# Two Helices Against a Helical Face: Reading a Minibinder Interface

## The face being covered

The surface at issue is a compact patch of helices joined by short loops. A greasy strip runs through its middle, acidic side chains line one edge, and small polar groups and exposed backbone lie around it. It belongs to a DUF4411 family protein from Desulfovibrio, and an 86-residue minibinder covers it with two helices. The structures and the outcomes described here are both computed: each verdict condenses what a structure prediction model makes of the interface, and none is a laboratory measurement.

Target sequence: MTYILDANFFIEANRFHLPIEQHPAFWSWLANLAVNHTISIPHAVYEELMVGKDAISAWLAPLKADLVNDTAAVTQISRVMAEGYGAIDEVTLEKLRADPWVIAQALAQGRTVVTSEKPGRHTAPHNKKISSVCQCLHIPCQTITAFLWDVRTQLPV

Starting binder sequence: MSESEDEAILRETKELLAEFRESSKEDAKEFAKKGKEKDGEEQKRRRKAAVRLVKRFMRSHFEDESGSPEAKKEYKELYKELDEVV

Modelled complex:
């Protein structure tokens, strides 16, 4: 099983679960998942995270070639916007940042989305949550905790 | 595998343009038959959002100095076609 991670995955993993400074073994293990292509991110997520110029961006920069994969995502972006988000204005579109590309990559590559956002109980895609749009498009979507449980046998001791 | 990442992105963009041109023709045909101008504008707005995202993606990917001259030439042509399709 392979996964697409949104930008909040890295931010919340570092901030609330496994800060890089205290858990270097976890982040080295996560890097190995990138090298073996178990996890991937869109180029747009990479760019969003690099703006932070922090521990996450430093960890991410050497992994760009292994982690960033937009294969076939362009073929899905029209469906994501039309069927997932619907009619949204330009201001709302800008606020989505990388989210449409996370969803497009998941559709194109058959990957499970991992996000800090809980699956929405609402089906209205205009609320801008990745989990809600994934539900609308029938894309598998999991929390960070569920992801870690699924891959727990590969976690460092 | 002979297709580079640049070539794949360009091919995928051509496929999207063909889809949008076909959708635009169908919307105009349905509007003329049904007189549902608001439905046609809604579909145009949705295509415009996708075009904006694709143009941003292509700029980010092709406007560095790493691409081949052939890929950059084709990128510029497709970029112009994306402007015209909406």
């Amino acid at each position: 099983m392979t996964y697409i991670l949104d930008a909040n995955f890295f931010i919340e993993a570092n901030r609330f679960h496994l800060p890089i400074e205290q858990h270097p073994a976890f982040w080295s293990w996560l890097a190995n998942l990138a090298v073996n292509h178990t996890i991937s991110i869109p180029h747009a997520v990479y760019e969003e995270l690099m703006v932070g110029k922090d521990a996450i961006s430093a960890w991410l920069a050497p992994l760009k070639a292994d982690l960033v994969n937009d294969t076939a995502a362009v073929t899905q972006i029209s469906r994501v916007m039309a069927e997932g988000y619907g009619a949204i204005d330009e201001v709302t579109l800008e606020k989505l940042r990388a989210d449409p590309w996370v969803i497009a990559q998941a559709l194109a590559q058959g990957r499970t989305v991992v996000t800090s956002e809980k699956p929405g109980r609402h089906t209205a895609p205009h609320n801008k949550k990745i989990s809600s749009v994934c539900q609308c498009l029938h894309i598998p979507c999991q929390t960070i905790t569920a992801f870690l449980w699924d891959v727990r046998t590969q976690l460092p001791v | 595998m002979s297709e580079s990442e640049d070539e794949a992105i360009l091919r995928e963009t051509k496929e999207l343009l063909a889809e949008f041109r076909e959708s635009s023709k169908e919307d105009a045909k349905e509007f003329a038959k049904k007189g549902k101008e608001k439905d046609g504008e809604e579909q145009k707005r949705r295509r415009k959002a996708a075009v904006r995202l694709v143009k941003r993606f292509m700029r980010s990917h092709f406007e560095d100095e790493s691409g081949s001259p052939e890929a950059k030439k084709e990128y510029k042509e497709l970029y112009k076609e994306l402007d015209e399709v909406v």

On the target, the central helix presents A72, V74, T75, I77, S78, M81 and A82. Beside it stand L93, P100 and W101, with the acids E90 and E94 at the edge, D70 in a loop and H43 on another helix. The binder's helix 1 lies along the A72 to S78 stretch, with E12, E19 and F20 in contact. Its helix 2 supplies most of the rest: A50 and L53 meet the greasy strip, while R52 and R56 pair with E90 and E94.

In each round, one or more swaps are made in the parent sequence, meaning the best design so far.

## Helix 1 beside V74

Round 1 makes the swap L16T in the starting sequence. Predicted affinity increases, and L16T is carried forward. In the binder's first helix, L16 only grazes the target's V74, I77 and S78. T16 instead hydrogen-bonds to the backbone of V74, though E12 loses its contact with the V74 side chain. A plausible reading is that a small polar side chain uses this exposed backbone better than a leucine with little to bury against.

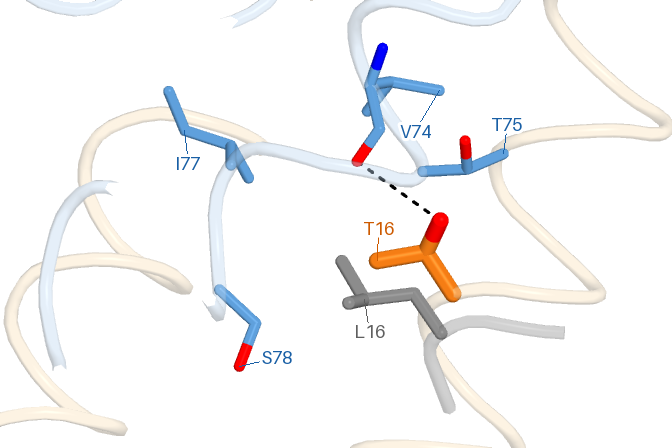
L16T on the binder, with the old side chain in gray, the new one orange, and target residues V74, T75, I77 and S78 in blue. The close-ups each come from a single predicted structure, whose polar contacts are dashed; the text counts only contacts that most of the models share.

## The middle of helix 2 and its edges

Round 2 makes the swap A50M in the parent sequence, which now has T16. It is predicted to be strongly deleterious, so A50 stays. This alanine sits midway along helix 2, against I77 and M81 of the target. With methionine there, the model gives no placement that can be trusted, so the new contacts cannot be read. The likely problem is size: the alanine already lies close to two bulky target side chains.

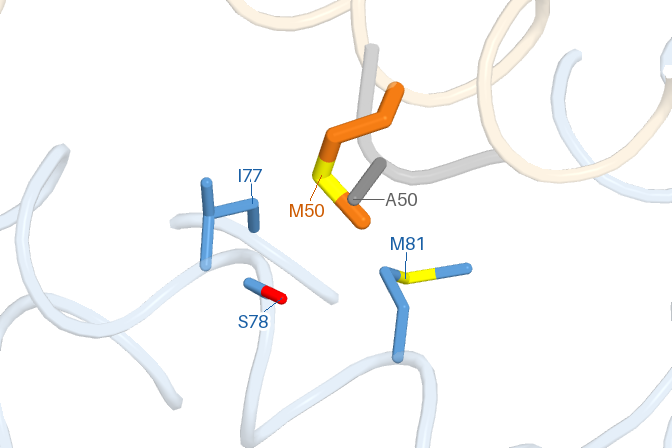
A50M on the binder, beside target residues I77, S78 and M81.

Round 3 turns to the swap R56K. It is predicted to be neutral, and the parent sequence is unchanged. R56, further along helix 2, forms a salt bridge with the target's E94; K56 keeps the positive charge but makes only slight contact with that acid. The bridge therefore seems to add little to the predicted affinity.

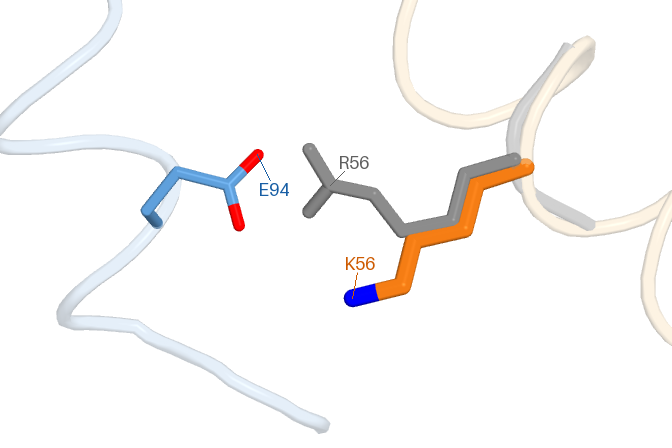
R56K on the binder, beside target residue E94.

Round 4 introduces S23M near the end of helix 1. Predicted affinity holds level, and the swap is not kept. S23 has no steady partner on the target, and M23 gains no more than a light touch on S78. A greasy side chain with so little to cover would be expected to change little.

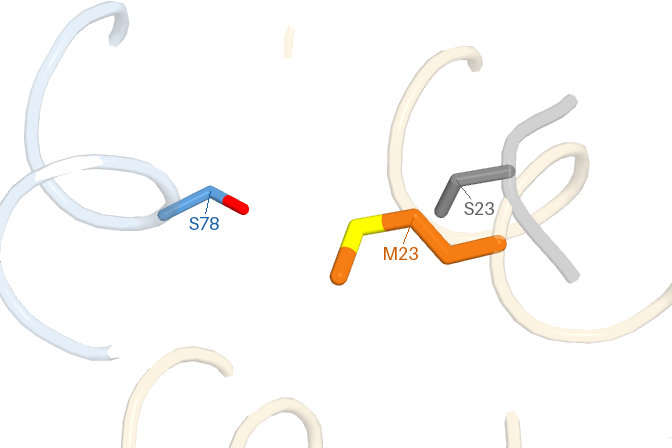
S23M on the binder, beside target residue S78.

Round 5 combines F20L/A50N. The pair is expected to be a far weaker binder than the parent sequence, which stands. L20 touches S78 as lightly as F20 did. N50 still meets M81 and now S78, but no longer I77, and elsewhere R46 loses both its hydrogen bond to the backbone of A82 and its packing there. Asparagine is larger and more polar than alanine, which may suit this greasy spot poorly, but the pair does not show which swap is responsible.

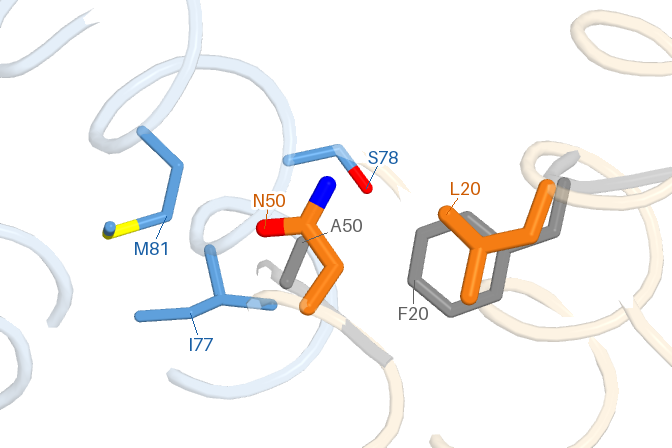
F20L and A50N on the binder, beside target residues I77, S78 and M81.

Round 6 joins A50M/R56K. Predicted affinity falls steeply, and neither swap is retained. The model finds no dependable arrangement for either new side chain. Since A50M alone fares just as badly and R56K alone is neutral, the methionine is enough to account for the drop, again probably through its bulk.

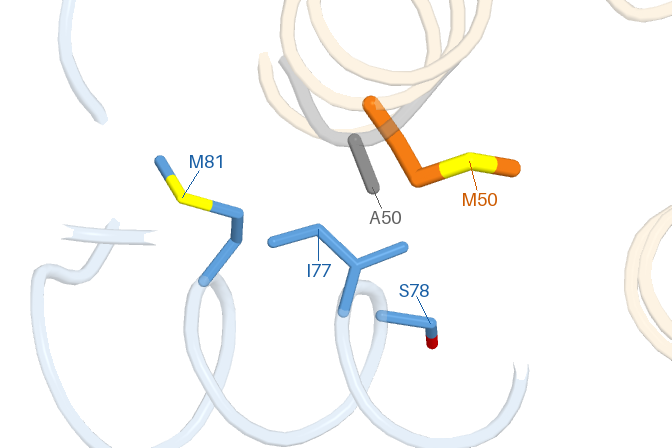
A50M from the paired swap, beside target residues I77, S78 and M81.

Round 7 makes the swap R56Q. It is computed to be neither favorable nor unfavorable, and R56 remains. Glutamine has no charge to pair with E94 and makes only faint contact with it. As with lysine, losing the salt bridge costs nothing noticeable in the prediction, which suggests that this edge is tolerant.

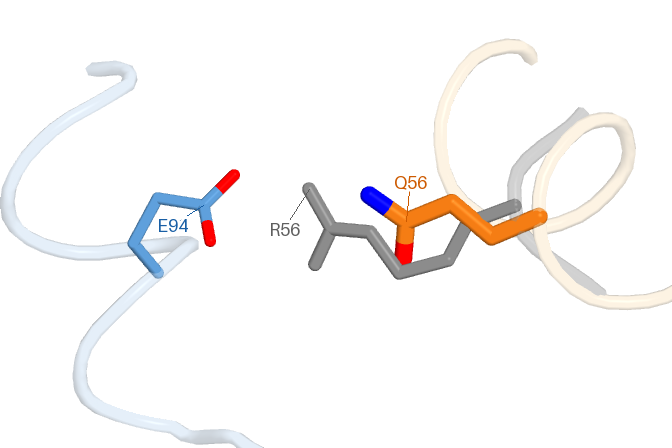
R56Q on the binder, beside target residue E94.

## The greasy pocket and its surroundings

Round 8 brings the swap L53H. It is computed to be highly unfavorable, and the parent sequence keeps its leucine. L53 reaches into the greasiest part of the target's surface, touching I77, M81, L93, P100 and W101. No reliable pose emerges with H53. A likely reason is polarity, since histidine is a poor replacement for leucine among such neighbors.

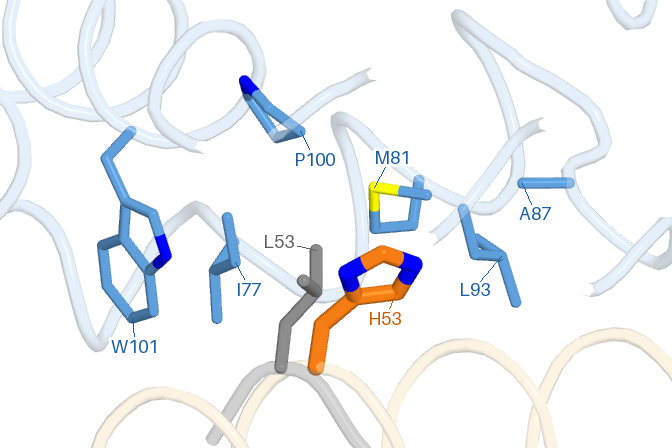
L53H on the binder, beside target residues I77, M81, A87, L93, P100 and W101.

Round 9 makes the swap E42Y, near the start of helix 2. Predicted affinity is essentially unchanged, and E42 stays. Where E42 only brushes the target's A87, Y42 lies firmly against it, but A50 loses its contact with I77. The gain in one place may be offset by the loss in the other.

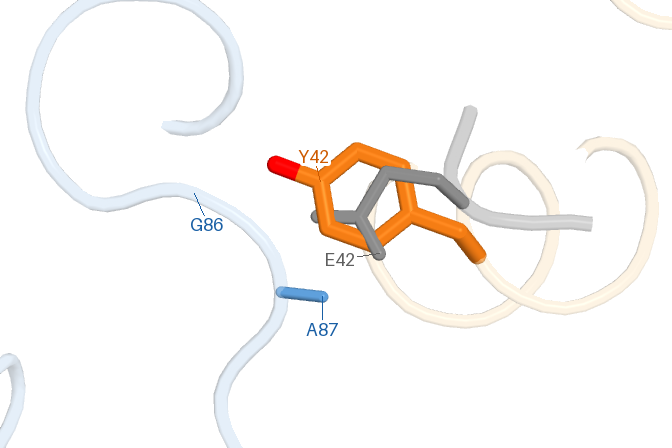
E42Y on the binder, beside target residues G86 and A87.

Round 10 pairs A50W/V54E. The double swap is predicted to be severely deleterious and is dropped. Before it, A50 rests on I77 and M81, and V54 on V74; afterwards, neither new side chain has a placement worth interpreting. Tryptophan is far bulkier than alanine, and glutamate puts a charge next to a valine. Either could do harm, and the round cannot separate them.

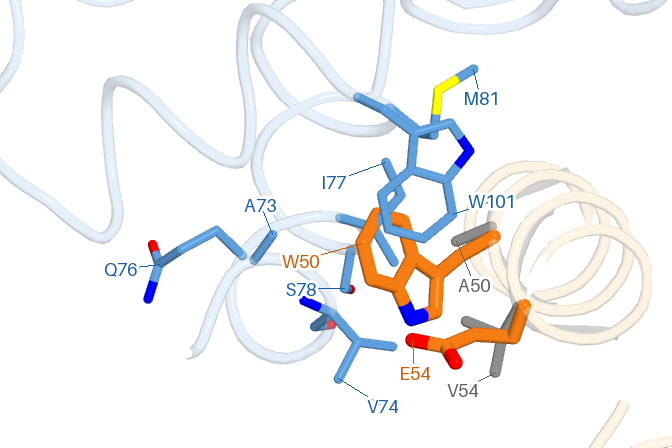
A50W and V54E, laid onto the earlier design's pose, beside target residues A73, V74, Q76, I77, S78, M81 and W101.

Round 11 places a proline in helix 1 with E15P. Predicted affinity drops sharply, and E15 is kept. E15 has only a passing contact with the target's T75, so lost contacts do not explain the size of the fall. Proline fits badly inside a helix, and the damage may well be to the binder's own shape; the model yields no trustworthy pose.

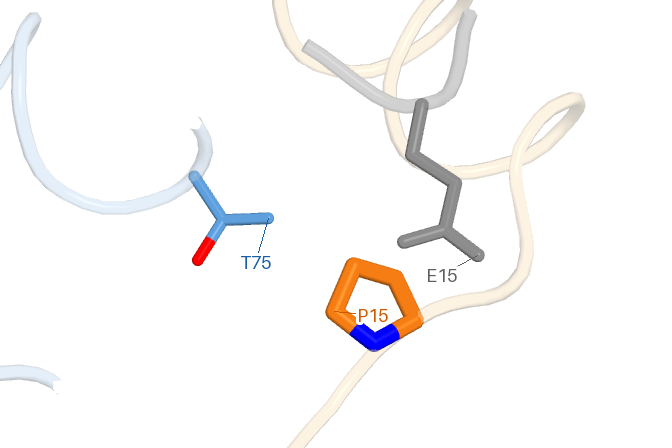
E15P, laid onto the earlier design's pose, beside target residue T75.

Round 12 joins R46K/L53F. It is expected to be a much weaker binder, and both original residues remain. R46 hydrogen-bonds to the backbone of A82 and lies against A82, G86 and A87, while L53 fills the greasy pocket. Neither replacement can be placed with confidence. Phenylalanine is greasy but bulkier than leucine, so fit may be the trouble, though the share due to R46K is unknown.

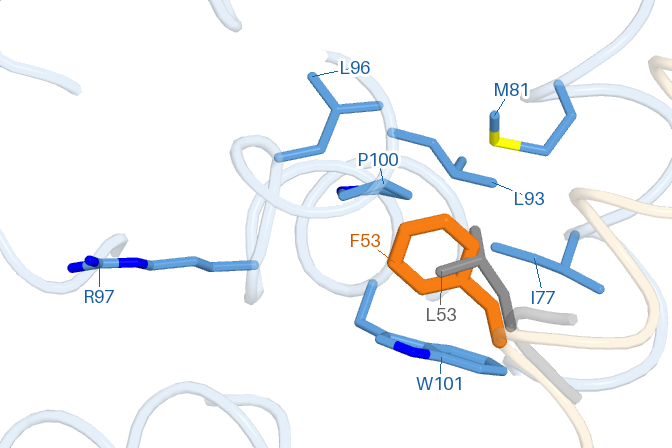
L53F from the paired swap, beside target residues I77, M81, L93, L96, R97, P100 and W101.

Round 13 makes the swap L53A. The result is computed to be strongly unfavorable, and L53 holds its place. Alanine is nonpolar but much smaller, and the model no longer settles on a clear pose. It probably leaves too little side chain to cover I77, M81, L93, P100 and W101.

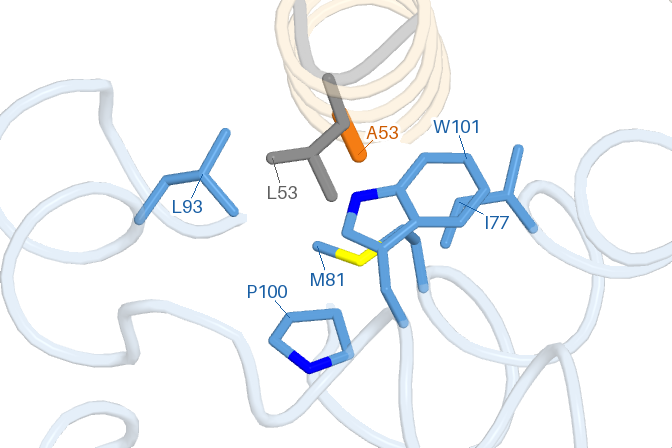
L53A on the binder, beside target residues I77, M81, L93, P100 and W101.

## Helix 2 beside D70 and W101

Round 14 makes the swap F57Q. Predicted affinity rises, and Q57 joins T16 in the parent sequence. F57 lies against the target's D70, V74 and W101. Q57 gives up V74, stays against W101 and hydrogen-bonds to D70, while the binder's S60 gains a hydrogen bond to H43. A polar side chain plausibly suits the neighborhood of an acid better than an aromatic ring does.

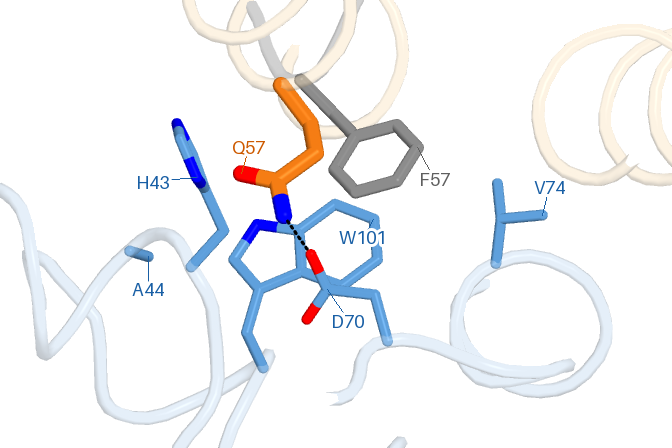
F57Q on the binder, beside target residues H43, A44, D70, V74 and W101.

Round 15 returns to the middle of helix 2 with A50I. The swap is predicted to be profoundly deleterious, and the alanine stays. Isoleucine is as greasy as I77 and M81 opposite, yet no credible pose results. Polarity cannot be the objection here, so bulk remains the likelier one.

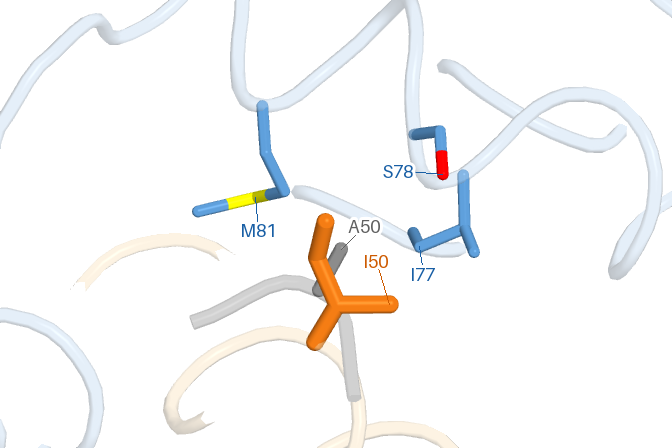
A50I on the binder, beside target residues I77, S78 and M81.

Round 16 makes the swap A50M again, this time with Q57 present. Predicted affinity once more decreases by a large margin, and A50 is retained. The methionine still has no dependable placement, so the change at position 57 does not appear to make room for it.

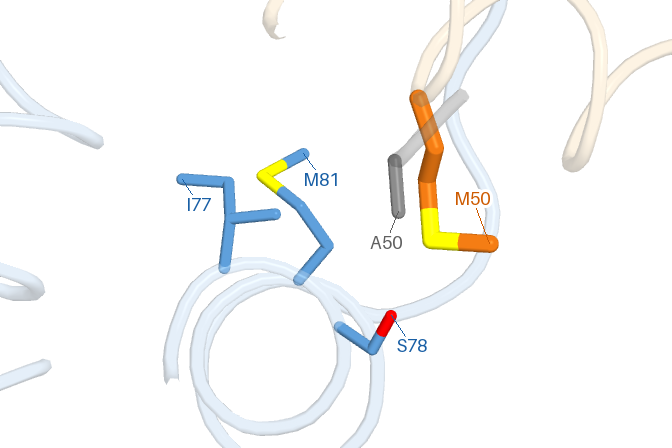
A50M on the binder carrying Q57, beside target residues I77, S78 and M81.

## The T71 and I88 loops

Round 17 combines E12N/A49N. The pair is expected to be a stronger binder, and both swaps enter the parent sequence. On helix 1, E12 hydrogen-bonds to the backbone of the target's A72, whereas N12 does so to the backbone of T71, still touching T75. On helix 2, A49 merely skims M81 and L93, whereas N49 hydrogen-bonds to the backbone of I88 and sits against L93. E5, A8 and I9 also gain contact with T71, while Q57 loses its hydrogen bond to D70. Asparagine's polar side chain suits exposed loop backbone, but the two swaps cannot be credited separately.

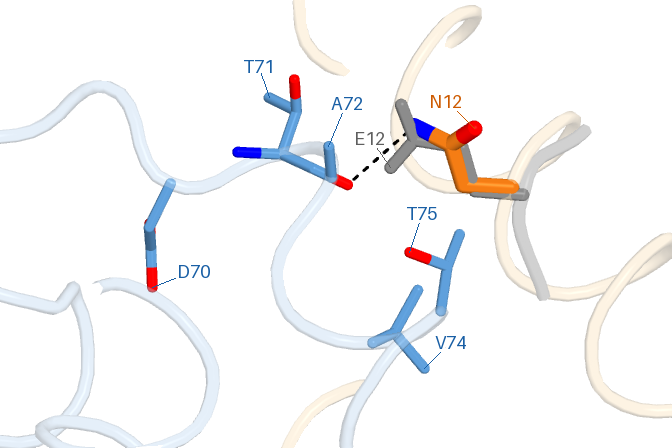
E12N from the paired swap, beside target residues D70, T71, A72, V74 and T75.

The overall best design is therefore the one carrying L16T, F57Q, E12N and A49N. Its predicted affinity is far higher than that of the starting sequence, and the model is confident of its interface.

Final binder sequence: MSESEDEAILRNTKETLAEFRESSKEDAKEFAKKGKEKDGEEQKRRRKNAVRLVKRQMRSHFEDESGSPEAKKEYKELYKELDEVV

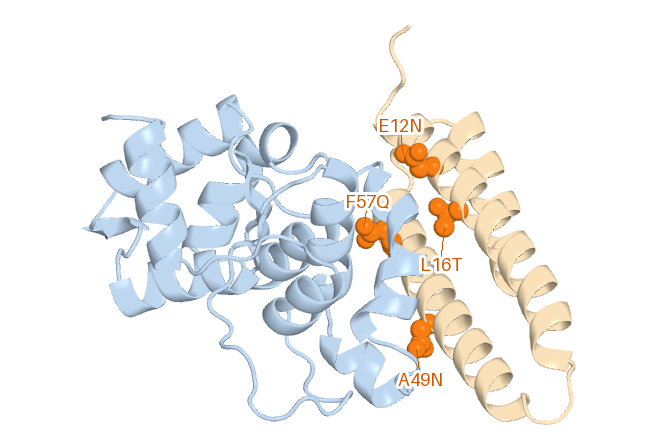
The whole final complex, with the target in pale blue, the binder in pale orange, and the side chains that differ from the start as orange spheres.

## What this target wants from a binder

The predictions favor a helix 2 with a small residue at its center and a leucine one turn on. At position 50, alanine is the safe choice against I77 and M81: methionine and isoleucine each fare far worse alone, and asparagine and tryptophan do so in pairs. At position 53, leucine suits the pocket formed by I77, M81, L93, P100 and W101. Histidine and alanine are each predicted to be far worse, and phenylalanine is doubtful, having been seen only alongside R46K.

Around that core, polar side chains that reach exposed backbone or polar groups look useful. Threonine at 16 is favored beside V74, and glutamine at 57 is favored over phenylalanine near D70 and W101, although its hydrogen bond to D70 is absent from the final model. Asparagines at 12 and 49 are favored as a pair, reaching the T71 and I88 backbone.

Other positions are more forgiving or less certain. Position 56 accepts arginine, lysine or glutamine, so the salt bridge to E94 appears optional; positions 23 and 42 also tolerate the swaps seen here. R46 and V54 make sensible contacts, but they were changed only alongside other residues, so their own importance is unresolved. R52, paired with E90, was never varied. What the predictions advise against is bulk at position 50, a polar or undersized side chain at position 53, and proline within helix 1.